The target is pathogenesis-related protein 1 from Brassica.

Target sequence: MSDGLPPLVWDGKLASYATWWANQRRYDCSMTHSTGSYGENLFWGSGSSWAPGFAVQSWVVEGSSYNYNTNSCDGSGMCGHYTQIVWRDTKRLGCASVVCENGAGVFITCNYDPPGNYVGEKPY

Starting minibinder sequence: DELEYWFAYRAREGVIRLLIEAIARSRASRAEKLEQLRSVRRIRRRYGADVDDVLDELEEALR

Structure prediction before any mutation:
């Protein structure tokens, strides 16, 4: 019995890209998007004990605020992490995680290809 | 690899379940939760996930 979406395909080029970007951020854990053409989800958490499952949960729960009819996010939050995860045309991803220096936290980045979240398009 | 497991597999395999749990725990009104569950059914139709029984049970509990 399937109760989910088919998985994305892990891609080594995307993972290498994500690794490079995470290392660029390791000094301060700054939540800054890279300038590439991939879709990109970022996560930051203070402390050193953030597991990947927390990042997944934080991104997916945005879907509870996503309004499909208006293609918008209710309230003051954003839903772009969720919509990228479920984007209909995205096939591949790669991710990386670093523990930042000086206790700045944990930074996680995932890159997606084809990118999602085009303005005016719905994820499904 | 732990990252591949969570972000490639669990995020996609678990998205509907994680959404249902998030909706149930939220402070949204019952009417808002029911509307959100209708939206979850739309993702089910797109991807063919078989979760109707779980959605039906939660909708009944919210009425």
């Amino acid at each position: 019995m399937s109760d989910g979406l088919p998985p994305l395909v892990w891609d080594g080029k995307l993972a290498s890209y994500a690794t490079w970007w995470a290392n660029q951020r390791r000094y301060d854990c700054s939540m800054t998007h890279s300038t590439g053409s991939y879709g990109e989800n970022l996560f930051w958490g203070s402390g050193s004990s953030w597991a990947p499952g927390f990042a997944v949960q934080s991104w997916v729960v945005e879907g509870s605020s996503y309004n499909y009819n208006t293609n918008s996010c209710d309230g003051s939050g954003m839903c772009g992490h969720y919509t990228q995860i479920v984007w209909r045309d995205t096939k591949r991803l790669g991710c990386a995680s670093v523990v930042c220096e000086n206790g700045a936290g944990v930074f996680i980045t995932c890159n997606y290809d084809p990118p999602g979240n085009y303005v005016g398009e719905k994820p499904y | 690899d732990e990252l591949e497991y969570w972000f490639a597999y669990r995020a996609r395999e678990g998205v509907i379940r994680l959404l249902i749990e998030a909706i149930a725990r939220s402070r949204a009104s019952r009417a808002e939760k029911l509307e959100q569950l209708r939206s979850v059914r739309r993702i089910r139709r797109r991807y063919g996930a078989d979760v109707d029984d779980v959605l039906d049970e939660l909708e009944e509990a919210l009425r």

However plausible, the structures and binding effects described here are computed, not measured.

The first mutant is I43L+V54E. Binder I43, in helix 2, packs against target L5 and Y124, while V54, in helix 3, makes no lasting contact. When binding is examined, the result is a large predicted gain over the starting design, and this mutant becomes the baseline. L43 adds target V86 to its partners, and E54 forms no stable contact. Leucine probably fits this hydrophobic patch better, although the substitutions are not tested separately.

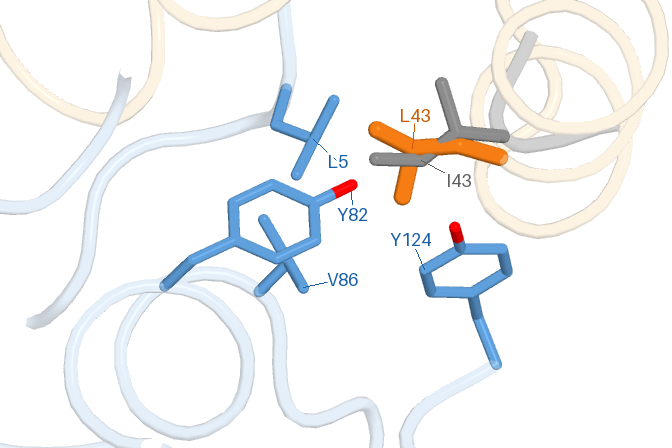
I43L beside target L5, V86 and Y124, with the old side chain gray, the new one orange and target residues blue. Only one of the repeated predictions is pictured each time, with dashes for its possible hydrogen bonds; the text follows the consensus of the predictions, so the two can differ.

F7Y+A11V alters helix 1, where F7 lies among target P52, A55, V56, W59, C95, I108 and C110, and A11 touches target V56. For this pair, predicted binding gets much worse. No reliable pose emerges; a hydroxyl in the nonpolar pocket or extra bulk at position 11 could be responsible.

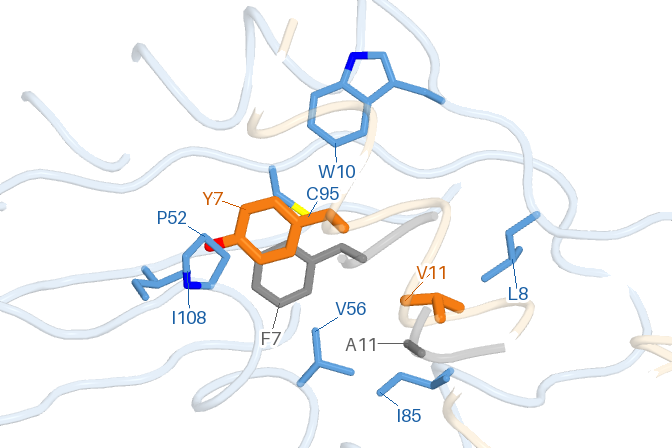
F7Y+A11V near target P52, V56, C95 and I108.

R17H replaces a helix 1 arginine that forms a salt bridge with target D3. Computed against the baseline, the outcome is strongly negative. Histidine is shorter and mostly neutral, but without a dependable pose the loss cannot be assigned to the salt bridge.

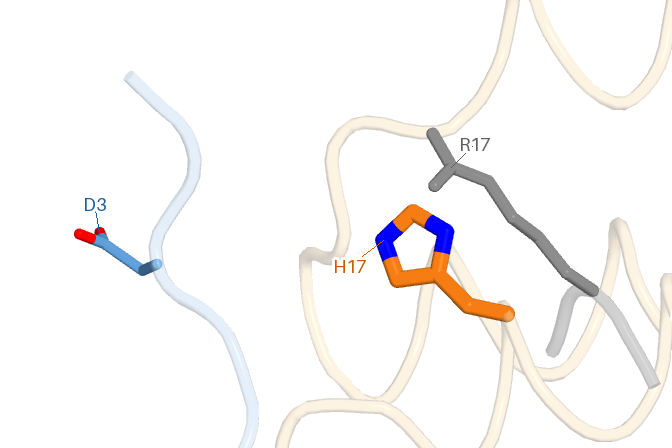
R17H with target D3.

L3A changes a helix 1 leucine resting on target W10, P52, C95, A96 and S97. Carrying it, the modelled complex appears far less stable. Alanine only grazes target W10 and P52, suggesting that this surface needs a longer hydrophobic side chain.

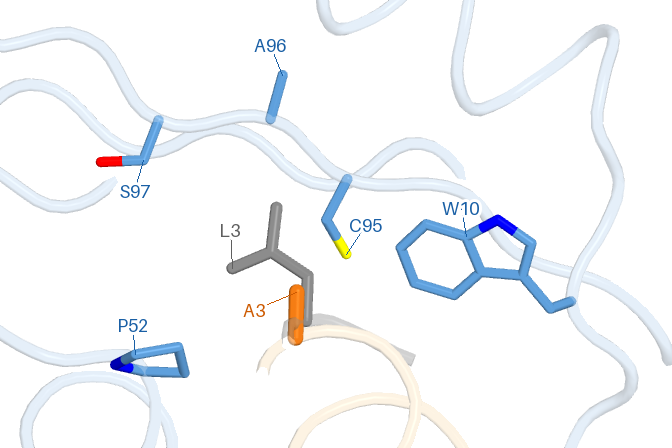
L3A beside target W10, P52, C95, A96 and S97.

I16A+R17P affects neighbors in helix 1, which respectively pack on target L5 and pair with target D3. Applied to the baseline, it yields a much looser predicted binder. Neither new residue holds a contact, and proline, lacking an amide hydrogen, may also distort the helix.

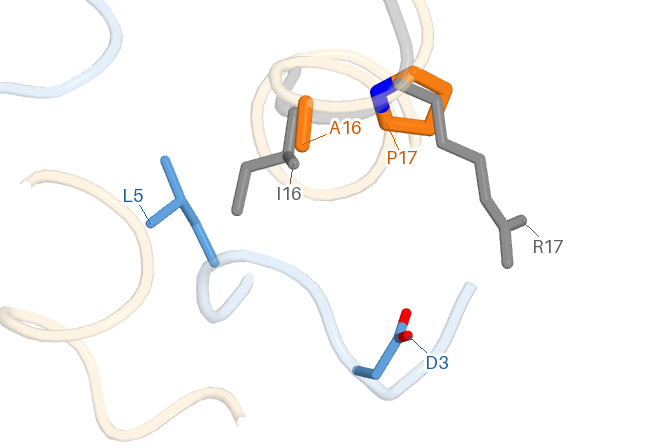
I16A+R17P with target D3 and L5.

F7N+E35Y+Y47T changes the pocket phenylalanine and two helix 2 residues. E35 hydrogen-bonds to target N69, while Y47 packs on target L5 and P6 and hydrogen-bonds to the backbone of target V86 and W87. The result for binding is a large predicted loss. The model finds no convincing pose, so the cause is uncertain, though small, polar asparagine seems ill suited to a hydrophobic pocket.

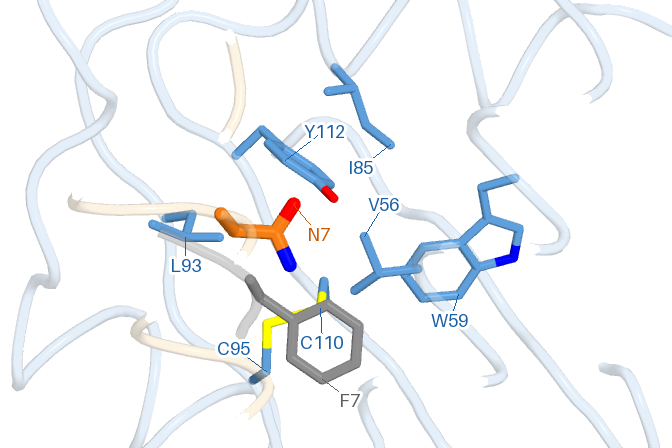
F7N among target V56, W59, C95 and C110.

In R46N+Y47F, the same tyrosine changes along with R46, which lies against target R88 and Y124. Here, predicted binding gets worse. N46 retains only target Y124, and F47 keeps its packing but loses the backbone hydrogen bonds. The missing hydroxyl is a likely contributor, though the shorter residue 46 may share the cost.

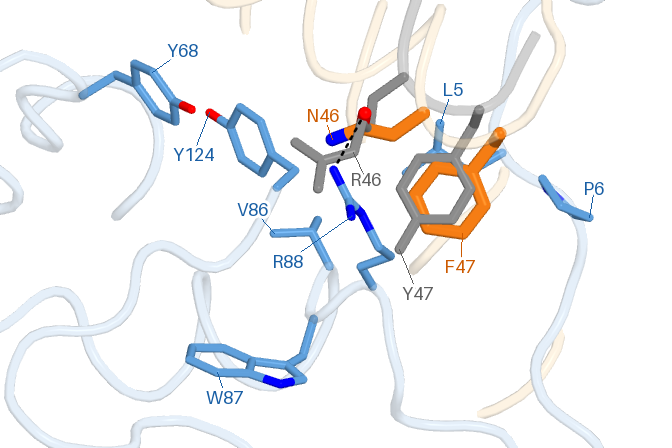
R46N+Y47F near target L5, P6, V86, W87, R88 and Y124.

L43N+Y47L replaces both helix 2 residues that engage target L5 and V86. Relative to the baseline, the computed outcome is negative. N43 hydrogen-bonds to target Y124 but leaves L5 and V86, while L47 packs on target L5 and Y124 without tyrosine's hydrogen bonds. The new polar contact apparently cannot repay these losses.

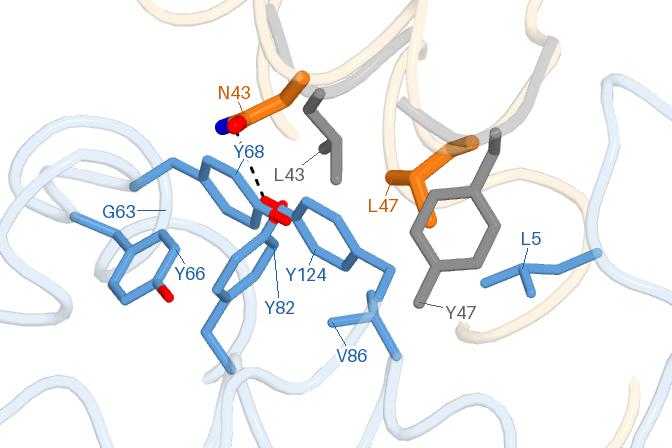
L43N+Y47L near target L5, V86 and Y124, with the old binder superposed on the new pose.

L18F+L43V changes L18, which touches target V60 from helix 1, and the leucine against target L5, V86 and Y124. With both substitutions, the predicted complex appears much less stable. F18 extends to target Q57 and V61, whereas V43 retains only Y124. Valine is probably too short for its patch, although a cost from phenylalanine cannot be excluded.

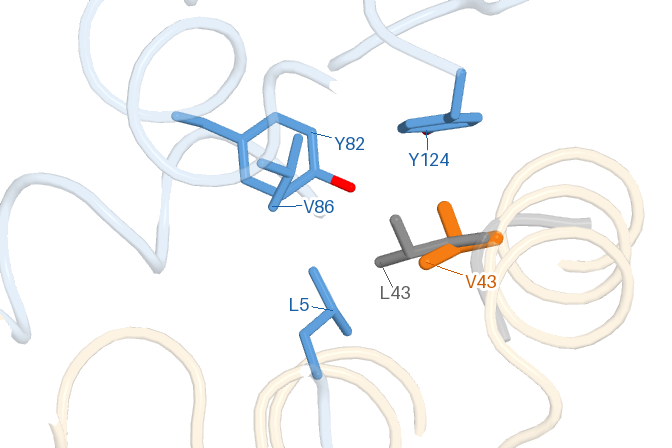
L43V beside target L5, V86 and Y124.

V15N alters a helix 1 valine nestled against target L5, V60 and Y82. It yields a far weaker predicted binder. No trustworthy pose is obtained, but burying a polar amide among these largely nonpolar side chains would plausibly be costly.

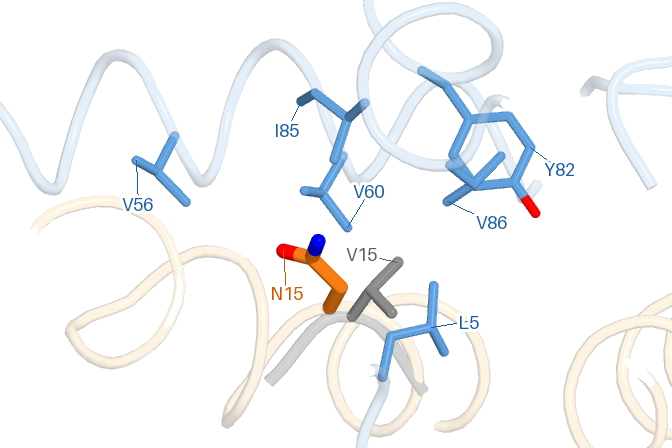
V15N near target L5, V60 and Y82, with the mutant superposed on the earlier pose.

F7Y+A49W changes the pocket phenylalanine and a loop alanine that has no persistent contact in the baseline. Examined for binding, it shows a large predicted loss. The pose is again unresolved. Every mutant altering F7 has this problem, which suggests a pocket intolerant of polar groups, although each also carries other substitutions.

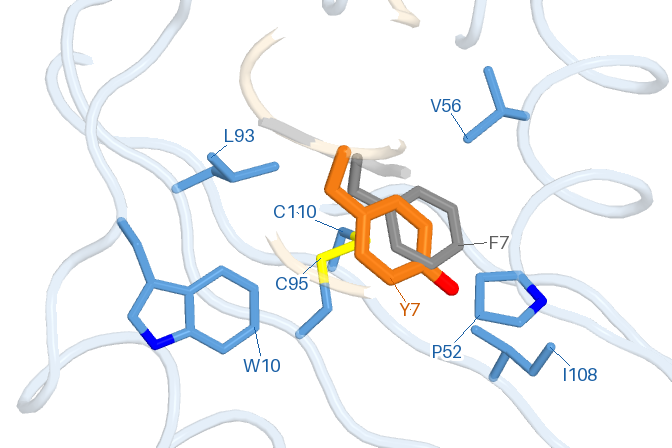
F7Y among target P52, V56, C95, I108 and C110.

E13K+L43F replaces a helix 1 glutamate that brushes target G4 and L5, together with the leucine at 43. In this case, predicted binding worsens. K13 gains a salt bridge to target D3 and packs on P7, and F43 keeps leucine's partners. These contacts do not explain the loss, but binder V15 leaves target Y82 and binder I16 leaves target L5, so the larger ring may displace helix 1.

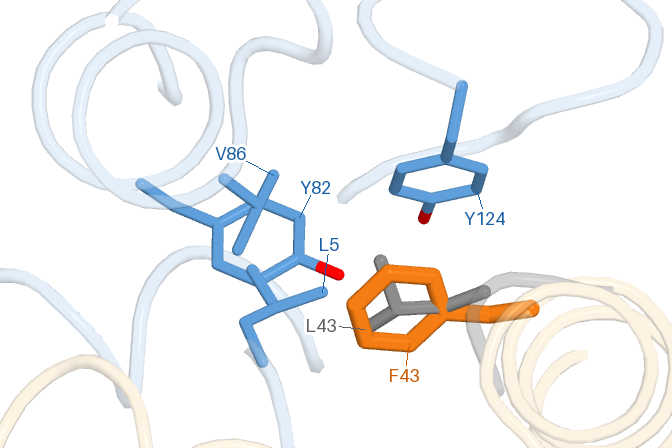
L43F beside target L5, Y82, V86 and Y124.

E4R+R17H+R44Q changes E4, which packs on target W10, and two arginines engaging target D3: R17 by its salt bridge and R44, from helix 2, by a hydrogen bond to the backbone. The computed outcome is positive, and all three substitutions enter the baseline. R4 still packs on target W10, H17 barely reaches D3, and Q44 has no stable partner. Elsewhere, binder W6 gains packing on target V56, binder A49 meets target G4, and binder D50 forms a backbone hydrogen bond with target S2. No single substitution can be credited. Since R17H alone fares badly, its effect seems to depend on context, and the salt bridge appears dispensable here.

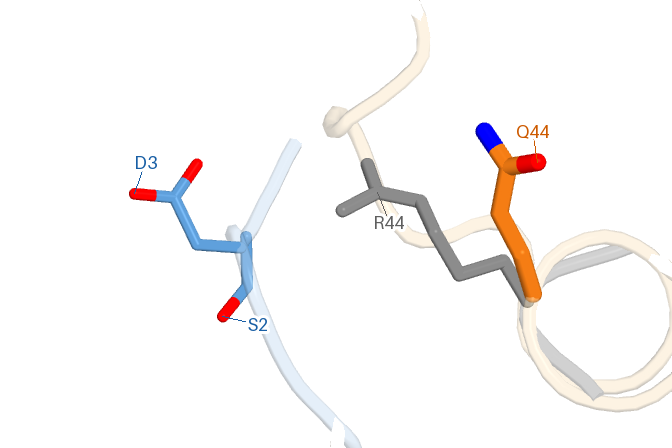
R44Q with target S2 and D3.

R12K+R42V+D50K spans helix 1, helix 2 and the following loop. R12 packs on target L5, P7 and L8 and hydrogen-bonds to the backbone of target L5, P6 and I85. R42 rests on target Y68 and Y124, and D50 bonds to target S2 while lying near the like-charged D3. Carrying these substitutions, the modelled complex appears far less stable. K12 loses the hydrogen bond to target P6, V42 keeps both tyrosines, and K50 touches target D3 but releases S2. Lysine may be unable to bridge backbone carbonyls as arginine does, though the other changes could contribute.

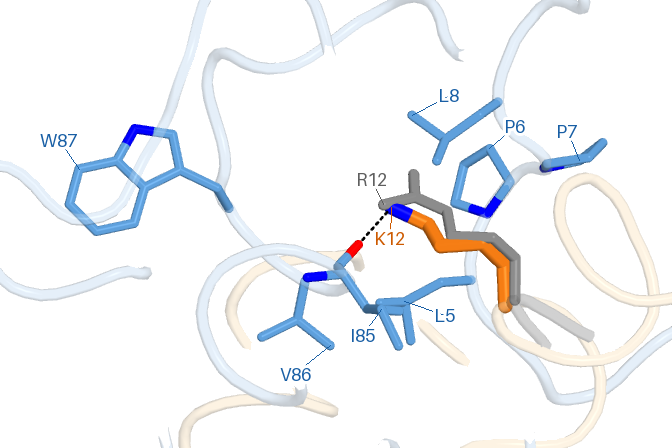
R12K beside target L5, P6, P7, L8 and I85.

A11V, now alone, enlarges the alanine facing target V56. It yields a much looser predicted binder. Despite its size, valine makes no lasting contact, perhaps because a branched side chain prevents helix 1 from seating closely. This substitution could therefore account for the earlier F7Y+A11V result by itself.

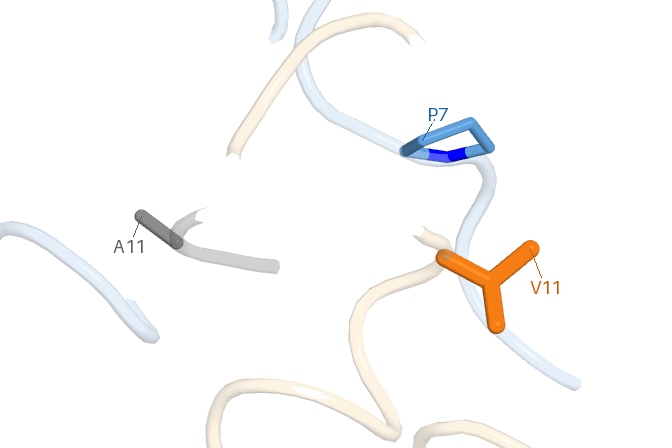
A11V with target P7, the old binder superposed on the new pose.

Q36Y replaces a helix 2 glutamine that touches target S64. When binding is examined, the result is a predicted gain, and the substitution is kept. Y36 packs along target S64, S65, Y66 and D74 and hydrogen-bonds to D74. The ring probably covers surface that glutamine leaves open, while its hydroxyl finds an acidic partner.

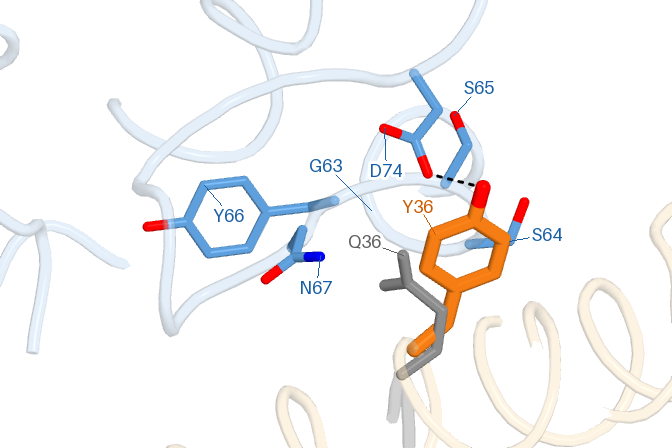
Q36Y beside target S64, S65, Y66 and D74.

The best design overall is E4R+R17H+Q36Y+L43's leucine retained from I43L+R44Q+V54E, that is, the starting binder with substitutions at positions 4, 17, 36, 43, 44 and 54. It is predicted to bind far better than the start, with a confidently modelled interface.

Final sequence: DELRYWFAYRAREGVIHLLIEAIARSRASRAEKLEYLRSVRRLQRRYGADVDDELDELEEALR

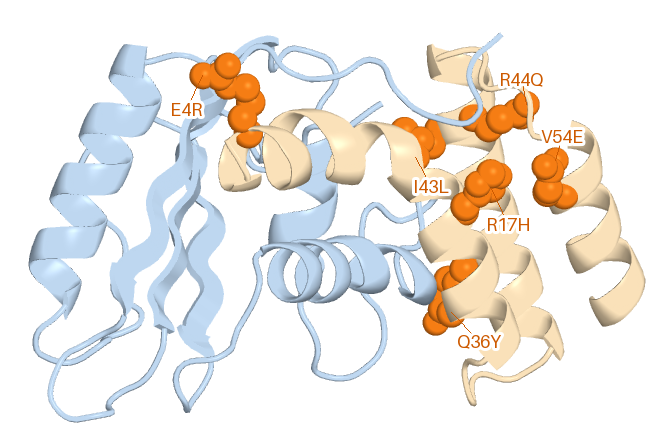
The final complex, with the target pale blue, the binder pale orange and side chains that differ from the start as orange spheres.

The predictions favor a binder whose first helix presents a closely fitted nonpolar face: leucine at 3 against target W10 and P52, phenylalanine at 7 in the pocket around target W59 and C95, alanine at 11 against target V56, and valine at 15 against target L5 and V60. Arginine at 12 appears well suited to the target's exposed backbone at P6 and I85. On helix 2, they favor leucine at 43 against target L5, V86 and Y124, tyrosine at 47 bonding to the target backbone at V86, and tyrosine at 36 reaching target D74. They disfavor shortening residue 3, enlarging residue 11 and making residue 15 polar. On the less direct evidence of combined substitutions, they also disfavor polar groups at 7, proline at 17, loss of tyrosine at 47, and smaller, polar or aromatic residues at 43. A salt bridge to target D3 appears to be neither necessary nor sufficient for a predicted gain.